# An antibody Fv against ribosomal protein uL18

Target, large ribosomal subunit protein uL18 of Xanthomonas oryzae pv. oryzae: MSINKNIARLRRAKSTRSHIRDLGVARLSVLRTGQHLYAQVFTADGSKVIAAANTLQADVKDGLKNGKNSDAAVKVGKLIAERAKAAGIEKVAFDRSGYRYHGRIKALADAAREGGLQF

Starting Fv: VH: QVQLVQSGAEVKKPGSSVKVSCKASGYTFSRHAINWVRQAPGQGLEYLGIIYLRFDATNYNEKFKGRVTITADKSTSTAYMELSSLRSEDTAVYYCARAAITGGGIVLGMDVWGQGTMVTVSS VL: DVVMTQSPLSLPVTLGQPASISCRSSQSLLDDDGDDLLYWFQQRPGQSPRRLIYQASNRDSGVPDRFSGSGSGTDFTLKISRVEAEDVGVYYCMQGLDDPYTFGQGTKLEIK

Structure prediction before any mutation:
């Protein structure tokens, strides 16, 4: 008996996005393209970027052909956690609504948690 | 209505630069991306690059590395493409095109196009 | 760069008859989330391109249902079930997986 947990998660993520804005918690947002992955931590109202990391940055690109694989996503996840914590942010709300939680998104999120970002 | 309105036609000499503007309306400019694509007379479409406005990030076709610069002014909802060291083979219609970004951060490219800007490079 | 090859390059069609355009890529367009990053555009004479299909098979809002996209991996097809006069123009496929994004050569659809 297998339940599609991804569908339930997607529905909860939509509700969570609305609730996040109301609580005033900093947000982790991800942009996924065919070749690159971008991460930002920003204020709850979206007005200020607190930390950013992406696969176009030199310290992520070193030794990689492009930013579309899980190794690149791991590097971005570690960097966003490091940079957010350096800015005094440890807790974020992670918005991944509209995604299946797998692939590059999962790799980024797992690496960010291993780096100490709580969500 | 989502609209992209581009600047007017330009005639340029070889070796000079051109800067084409693309003014967006009808949507939140800073949430999405703007691509640039060109089409030489009687030819197909050629991709130049993109700016992701929320992330202040650009990505360029390596063919044009060093000659193309894509910028934007969020206060006027306007993107720009500048092409330098112009040659006669740069004669083309230049298009801007929006890439819609879903609420989940997925880029769905080139859903709305500008009317095009003819750039003619002649001696 | 990913090479996109369209076939045919010229497509004369009788009004009311079906049309089919092939697009092949030099590598798989399937991303690690299971989406094929293949797009179809229509360019009518004298106009800007218009997106018809995104991610291989999703029809844009306002695009007639006689247009459909199919395929996966490296082989993709745009079909028009019954060609109308307004369908005259050039059709392009584009891949959005690898930089730089690349287009097929175009297929000129004409009414014969």
């Amino acid at each position: 008996m297998s339940i599609n947990k991804n569908i339930a998660r997607l529905r909860r993520a939509k509700s969570t996005r609305s609730h996040i804005r109301d609580l005033g918690v900093a947000r982790l947002s991800v942009l996924r393209t065919g070749q690159h992955l971008y991460a930002q931590v920003f204020t709850a109202d979206g007005s200020k970027v607190i930390a950013a990391a992406n696969t176009l940055q030199a310290d992520v690109k070193d030794g990689l052909k492009n930013g579309k694989n899980s190794d690149a996503a791991v590097k971005v996840g570690k960097l966003i956690a490091e940079r957010a914590k350096a800015a005094g942010i440890e807790k974020v709300a992670f918005d991944r609504s509209g995604y299946r939680y797998h692939g590059r998104i999962k790799a980024l999120a797992d690496a960010a948690r291993e780096g100490g970002l709580q969500f | 209505q989502v609209q992209l309105v581009q600047s007017g036609a330009e005639v340029k000499k070889p070796g000079s630069s051109v800067k084409v503007s693309c003014k967006a309306s009808g949507y939140t400019f800073s949430r999405h991306a703007i691509n640039w694509v060109r089409q030489a007379p009687g030819q197909g479409l050629e991709y130049l690059g993109i700016i992701y406005l929320r992330f202040d990030a650009t990505n360029y076709n390596e063919k044009f590395k060093g000659r193309v610069t894509i910028t934007a002014d969020k206060s006027t909802s306007t993107a720009y493409m500048e092409l330098s060291s112009l040659r006669s083979e740069d004669t083309a219609v230049y298009y801007c095109a929006r890439a819609a970004i879903t609420g989940g951060g997925i880029v769905l490219g080139m859903d709305v196009w500008g009317q095009g800007t003819m750039v003619t490079v002649s001696s | 760069d990913v090479v996109m090859t369209q076939s045919p390059l010229s497509l004369p069609v009788t009004l009311g008859q079906p049309a089919s355009i092939s697009c092949r890529s030099s590598q798989s367009l399937l991303d690690d989330d299971g989406d094929d990053l293949l797009y179809w555009f229509q360019q009518r004479p004298g106009q800007s391109p218009r997106r018809l299909i995104y991610q291989a098979s999703n029809r844009d809002s306002g695009v007639p249902d006689r247009f459909s996209g199919s395929g996966s991996g490296t082989d993709f097809t745009l079909k028009i079930s019954r060609v109308e006069a307004e369908d005259v123009g050039v059709y392009y496929c584009m891949q959005g997986l690898d930089d730089p994004y690349t287009f097929g050569q175009g297929t000129k659809l004409e009414i014969k």

The site centred on target strands carrying Leu31, Arg32, Tyr38 and Gln40, bordered by Gln35, Lys68 and Tyr99 in loops and Arg104 in a helix. Initially, heavy-chain CDR-H2 covered target Leu31 and Tyr38, while glycine-rich CDR-H3 ran alongside target Arg32. Light-chain CDR-L1 faced both arginines, and CDR-L3 met the target's Gln35 loop.

Every structure and effect on binding was computed rather than measured. Numbering is sequential along each chain and follows no antibody scheme. Each variant was made from the incumbent, the best design so far.

## The heavy-chain loops and their light-chain neighbours

Variant 1 was built from the starting design with heavy-chain Phe55Trp and light-chain Leu97Tyr and Asp99Ser. It was predicted to bind neither more strongly nor more weakly. The tryptophan kept phenylalanine's contacts with target Leu31 and Tyr38 but lost Ala39 and Gln40. The tyrosine gave up leucine's backbone hydrogen bond to target Gln35, and the serine lost aspartate's bond to target His36. A new backbone bond elsewhere may have compensated.

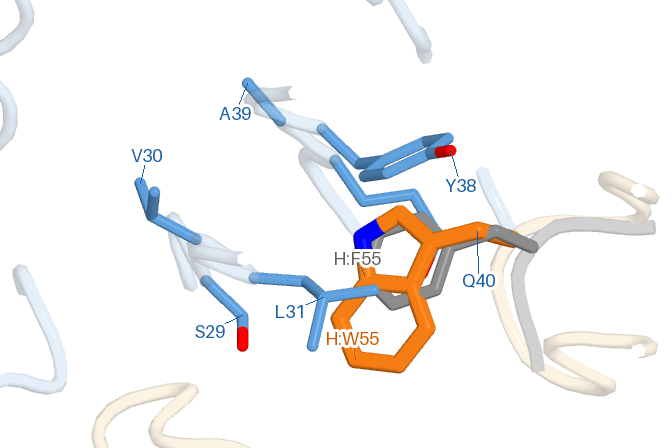
Heavy-chain Phe55Trp near target Leu31, Tyr38 and Gln40, with the old side chain gray, the new one orange and target residues blue. The close-ups each come from a single predicted structure, whose polar contacts are dashed; only those that persist from model to model count as bonds in the text.

Variant 2, heavy-chain Gly103Trp and Gly105Asn with light-chain Asp33Asn, was predicted to be affinity-lowering. The glycines had hydrogen-bonded through their backbones to target Arg17, Arg32 and Tyr99, and the aspartate had formed a salt bridge with Arg32. The variant could not be placed reliably, so crowding and lost charge remained only possible causes.

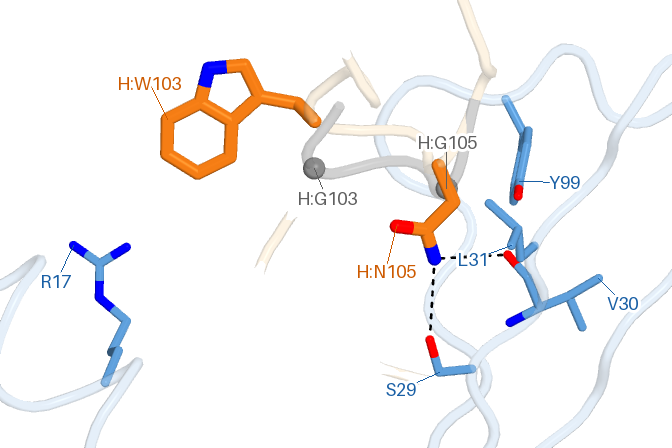
Heavy-chain Gly105Asn and Gly103Trp with target Arg17, Leu31 and Tyr99.

With heavy-chain Gly104Gln, variant 3, predicted affinity held. Glycine had offered a backbone bond to target Tyr99, whereas glutamine bonded to the target backbone at Arg96, Ser97 and Tyr99. The Fv shifted and CDR-H2 lost contacts with target Tyr38 and Gln40, perhaps cancelling the gain.

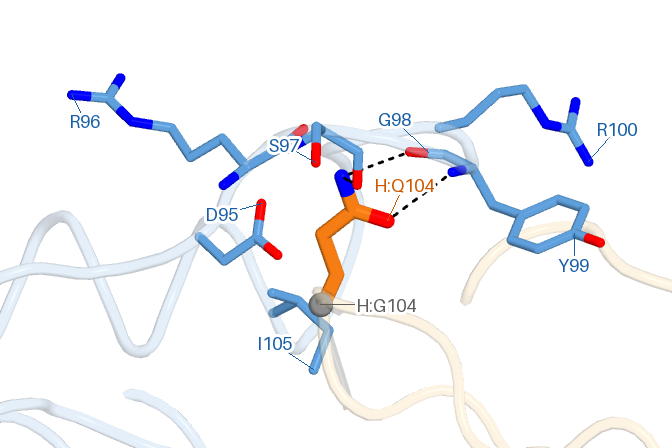
Heavy-chain Gly104Gln near target Arg96, Ser97 and Tyr99, with the old binder overlaid on the new pose.

Benchmarked against the incumbent, variant 4, heavy-chain Ile106Ala with light-chain Asp98Ser, ranked equally for predicted binding. In a shifted pose, alanine lay against target Arg32, whereas isoleucine had met Tyr99. Serine gave up aspartate's salt bridge to target Lys68, suggesting that this pairing was dispensable.

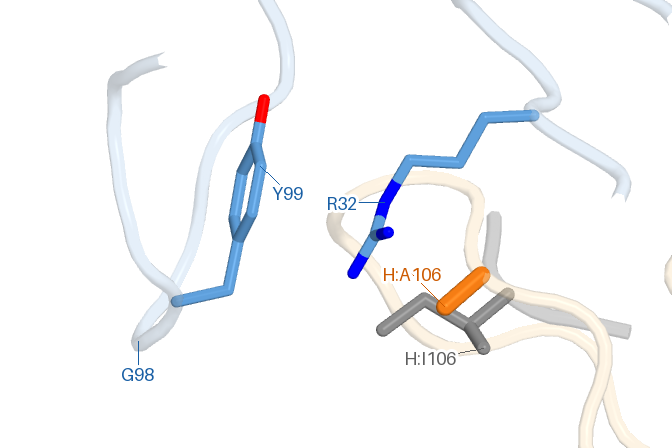
Heavy-chain Ile106Ala with target Arg32, Gly98 and Tyr99.

For variant 5, heavy-chain Tyr52Pro with light-chain Asp32Glu, the modelled strength of binding grew, and it became the incumbent. Proline kept tyrosine's contact with target Leu31 but not Thr33 or Tyr38. Glutamate preserved the salt bridge to target Arg104 while losing a bond to its backbone. The Fv moved, and heavy-chain Phe55 spread onto target Ser29 and Val30. This seating may have helped, but neither swap was tested alone.

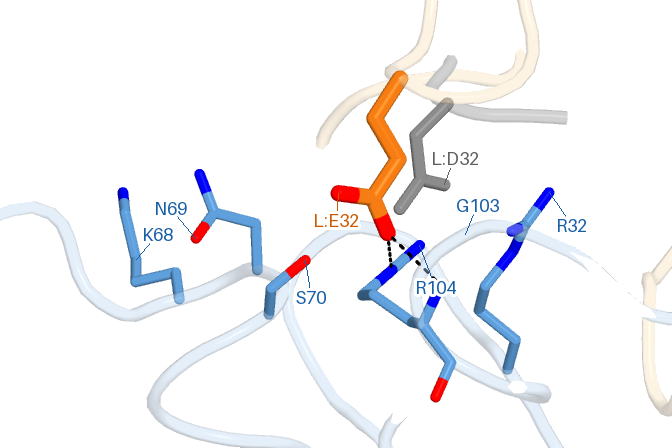
Light-chain Asp32Glu with target Arg32, Lys68 and Arg104.

## CDR-H3 and the light-chain rim

Variant 6, heavy-chain Ile34Met and Thr102Gly, was expected to bind just as tightly as the incumbent. Neither original residue had held a steady contact. Methionine made none either and glycine only grazed target Ser97, consistent with peripheral positions.

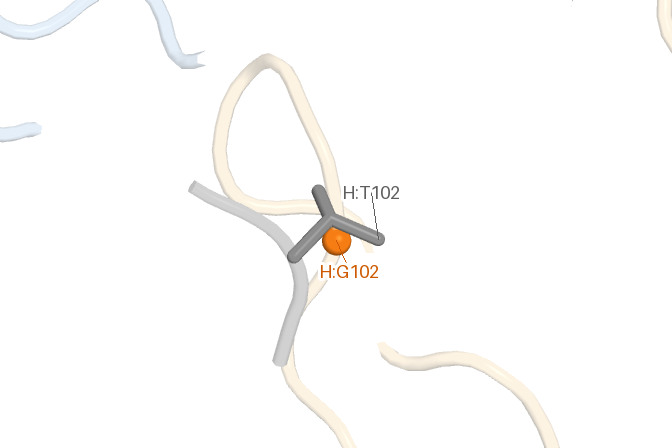
Heavy-chain Thr102Gly, with the old binder overlaid on the new pose and no target residue near enough to draw.

Variant 7 was built with heavy-chain Ile106Gly and Val107Phe and light-chain Asp98Ser. It was the weaker predicted binder. Glycine lost most of isoleucine's contact with target Arg32, and phenylalanine lost valine's faint contacts altogether. Serine still bonded to target Gln35 and added Lys68. The pose changed and heavy-chain Gly105 lost its backbone pairing with target Arg32, possibly because the bulky ring displaced the loop.

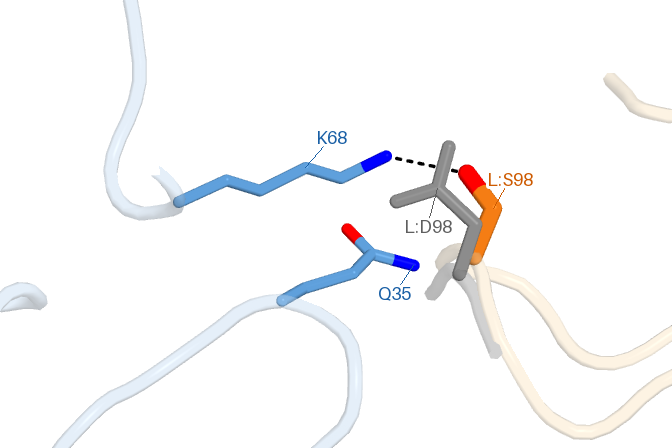
Light-chain Asp98Ser near target Gln35 and Lys68, with the old binder overlaid on the new pose.

Variant 8, light-chain Gly96Ser, was computed to be affinity-preserving. Serine brushed target Gly34, where glycine had made no lasting contact. Light-chain Glu32 lost its salt bridge to target Arg104 without evident net cost.

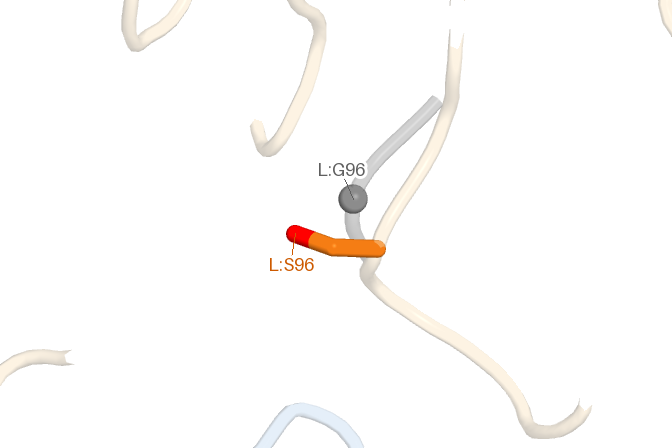
Light-chain Gly96Ser, with no target residue near enough to draw.

As a result of heavy-chain Gly103Arg and Val107Leu with light-chain Glu32Asp, predicted affinity decreased in variant 9. Arginine formed a salt bridge with target Asp95 and leucine rested on target Leu31 and Thr33, both replacing marginal contacts. Aspartate kept the bridge to target Arg104. Heavy-chain Phe55 lost target Tyr38, however, so the local gains may have come at the expense of the wider fit.

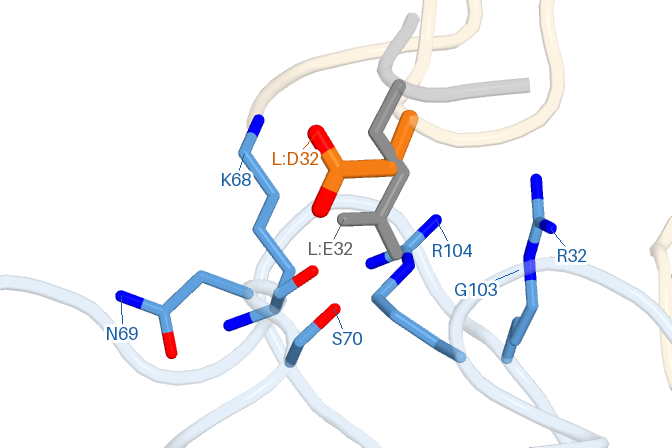
Light-chain Glu32Asp with target Arg32, Ser70 and Arg104.

Against the incumbent, variant 10, heavy-chain Ile106Gly with light-chain Gly96Ser, ranked equally for predicted binding. Isoleucine's packing on target Arg32 again dwindled with glycine, and serine skimmed target Gly34. This tolerance pointed toward heavy-chain Val107Phe as the liability in variant 7, without isolating it.

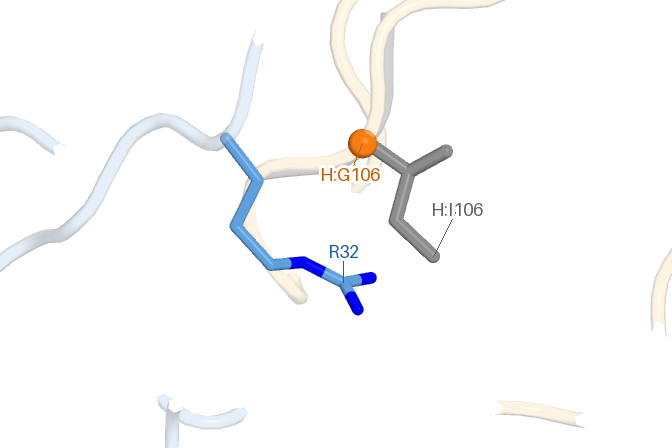
Heavy-chain Ile106Gly beside target Arg32, with the old binder overlaid on the new pose.

For variant 11, heavy-chain Thr102Gly with light-chain Gly34Asp and Leu97Met, predicted binding strengthened slightly, and all three swaps were carried forward. The new glycine, like threonine, made no steady contact, and the aspartate just reached target Lys5. Leucine had only grazed target Gly34, whereas methionine paired backbones with target Gln35. Heavy-chain Val107 also settled onto target Leu31 and paired backbones with target Arg32, so the benefit may have been partly indirect.

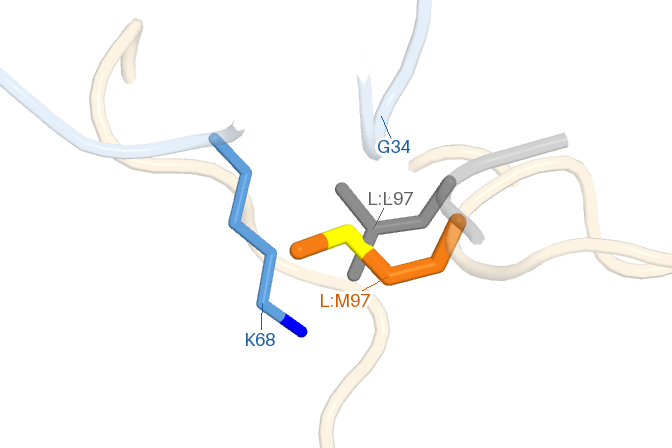
Light-chain Leu97Met near target Gly34 and Lys68, with the old binder overlaid on the new pose.

## Around target Arg32 and Gln35

Variant 12, heavy-chain Val107Phe with light-chain Glu32Asp and Gly96Ser, was expected to bind far more weakly than the new incumbent. Phenylalanine lost valine's packing on target Leu31 and Thr33 and its backbone bond to Arg32. Both light-chain positions made only glancing contacts before and after. The Fv shifted and CDR-L3 lost bonds to target Gln35, again suggesting that the ring fitted poorly.

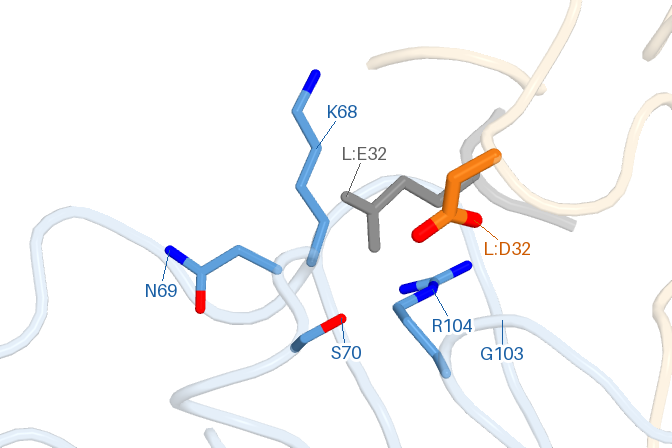
Light-chain Glu32Asp with target Lys68, Ser70 and Arg104.

Variant 13 was built with heavy-chain Gly104Trp and light-chain Leu37Ser. It was predicted to be much the weaker binder. Glycine had bonded to target Arg32, while tryptophan packed extensively around target Phe94, Arg96 and Tyr99. Serine lost leucine's slight touch on target Gly34, and links to target Gln40, Lys68 and Gln35 disappeared elsewhere. Since glutamine had been tolerated at heavy-chain 104, glycine itself did not seem essential. Tryptophan's greater bulk or lost support from the leucine could have been responsible.

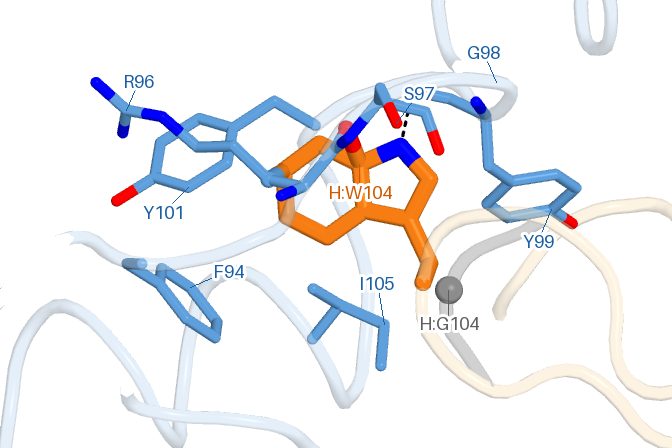
Heavy-chain Gly104Trp with target Phe94, Arg96, Tyr99 and Ile105.

Variant 14, light-chain Asp98Trp, was predicted to be affinity-enhancing and became the incumbent. This lone swap traded a salt bridge with target Lys68 for packing against target Gln35. Light-chain Met97 lost its backbone bond but settled against target Gly34. Exposed salt bridges often contribute little, so a broad ring covering the glutamine may have been worth more.

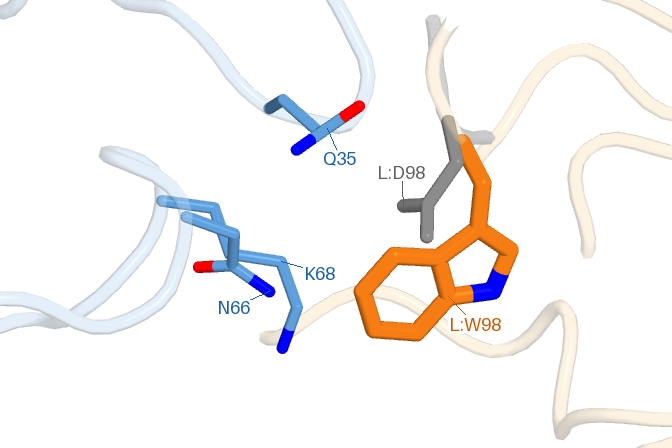
Light-chain Asp98Trp with target Gln35, Asn66 and Lys68.

With light-chain Asp33Gln and Met97Gln, variant 15, computed affinity decreased. The aspartate had bridged target Arg32 and Arg104, but its neutral replacement turned to target Tyr99 and Arg100. The other glutamine exchanged methionine's packing on target Gly34 and Lys68 for a backbone bond to Gln35. Lost charge pairing was a plausible cause, although the swaps were not separated.

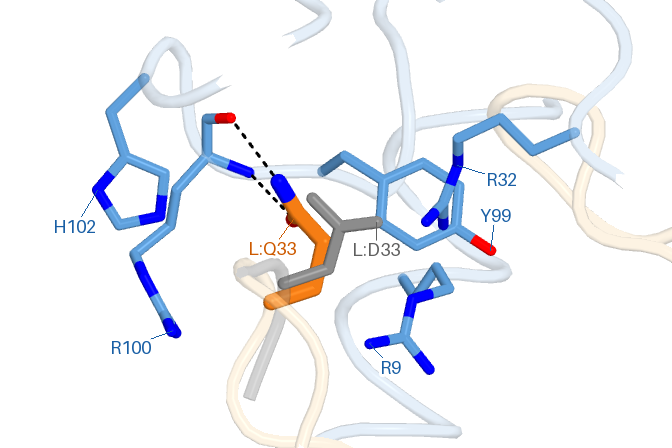
Light-chain Asp33Gln near target Arg32, Tyr99 and Arg100, with the old binder overlaid on the new pose.

## The whole interface

Variant 14 was the best design overall, carrying heavy-chain Tyr52Pro and Thr102Gly and light-chain Asp32Glu, Gly34Asp, Leu97Met and Asp98Trp. It ranked far above the start for predicted binding, with moderate confidence in its modelled interface.

Final Fv: VH: QVQLVQSGAEVKKPGSSVKVSCKASGYTFSRHAINWVRQAPGQGLEYLGIIPLRFDATNYNEKFKGRVTITADKSTSTAYMELSSLRSEDTAVYYCARAAIGGGGIVLGMDVWGQGTMVTVSS VL: DVVMTQSPLSLPVTLGQPASISCRSSQSLLDEDDDDLLYWFQQRPGQSPRRLIYQASNRDSGVPDRFSGSGSGTDFTLKISRVEAEDVGVYYCMQGMWDPYTFGQGTKLEIK

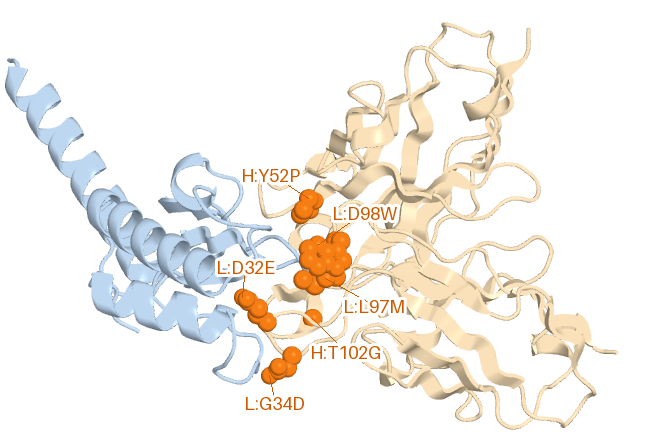
The final complex, with the target pale blue, the binder pale orange and side chains that differ from the start as orange spheres.

On the heavy chain, the predictions favored nonpolar cover for target Leu31 from Pro52, Phe55, Ile101 and Val107, with the phenylalanine also reaching target Tyr38. They favored a compact CDR-H3, whose glycines at 103 to 105 offered backbone bonds to target Arg32. Heavy-chain 106 tolerated smaller residues.

On the light chain, they favored an acidic CDR-L1, with Asp31, Asp33 and Asp35 pairing with the target's Arg32 and Arg104. Along the target's Gly34 to His36 loop, they favored packing from light-chain Met97 and Trp98, beside hydrogen bonds from light-chain Asp99. The tryptophan was the only gain traced to a single swap.

The predictions argued against enlarging heavy-chain Gly103 or Val107, placing tryptophan at heavy-chain 104, neutralizing light-chain Asp33 and shortening light-chain Glu32, though each was tried only alongside other swaps. Extra contacts at one position did not reliably improve predicted binding when others were lost across the site.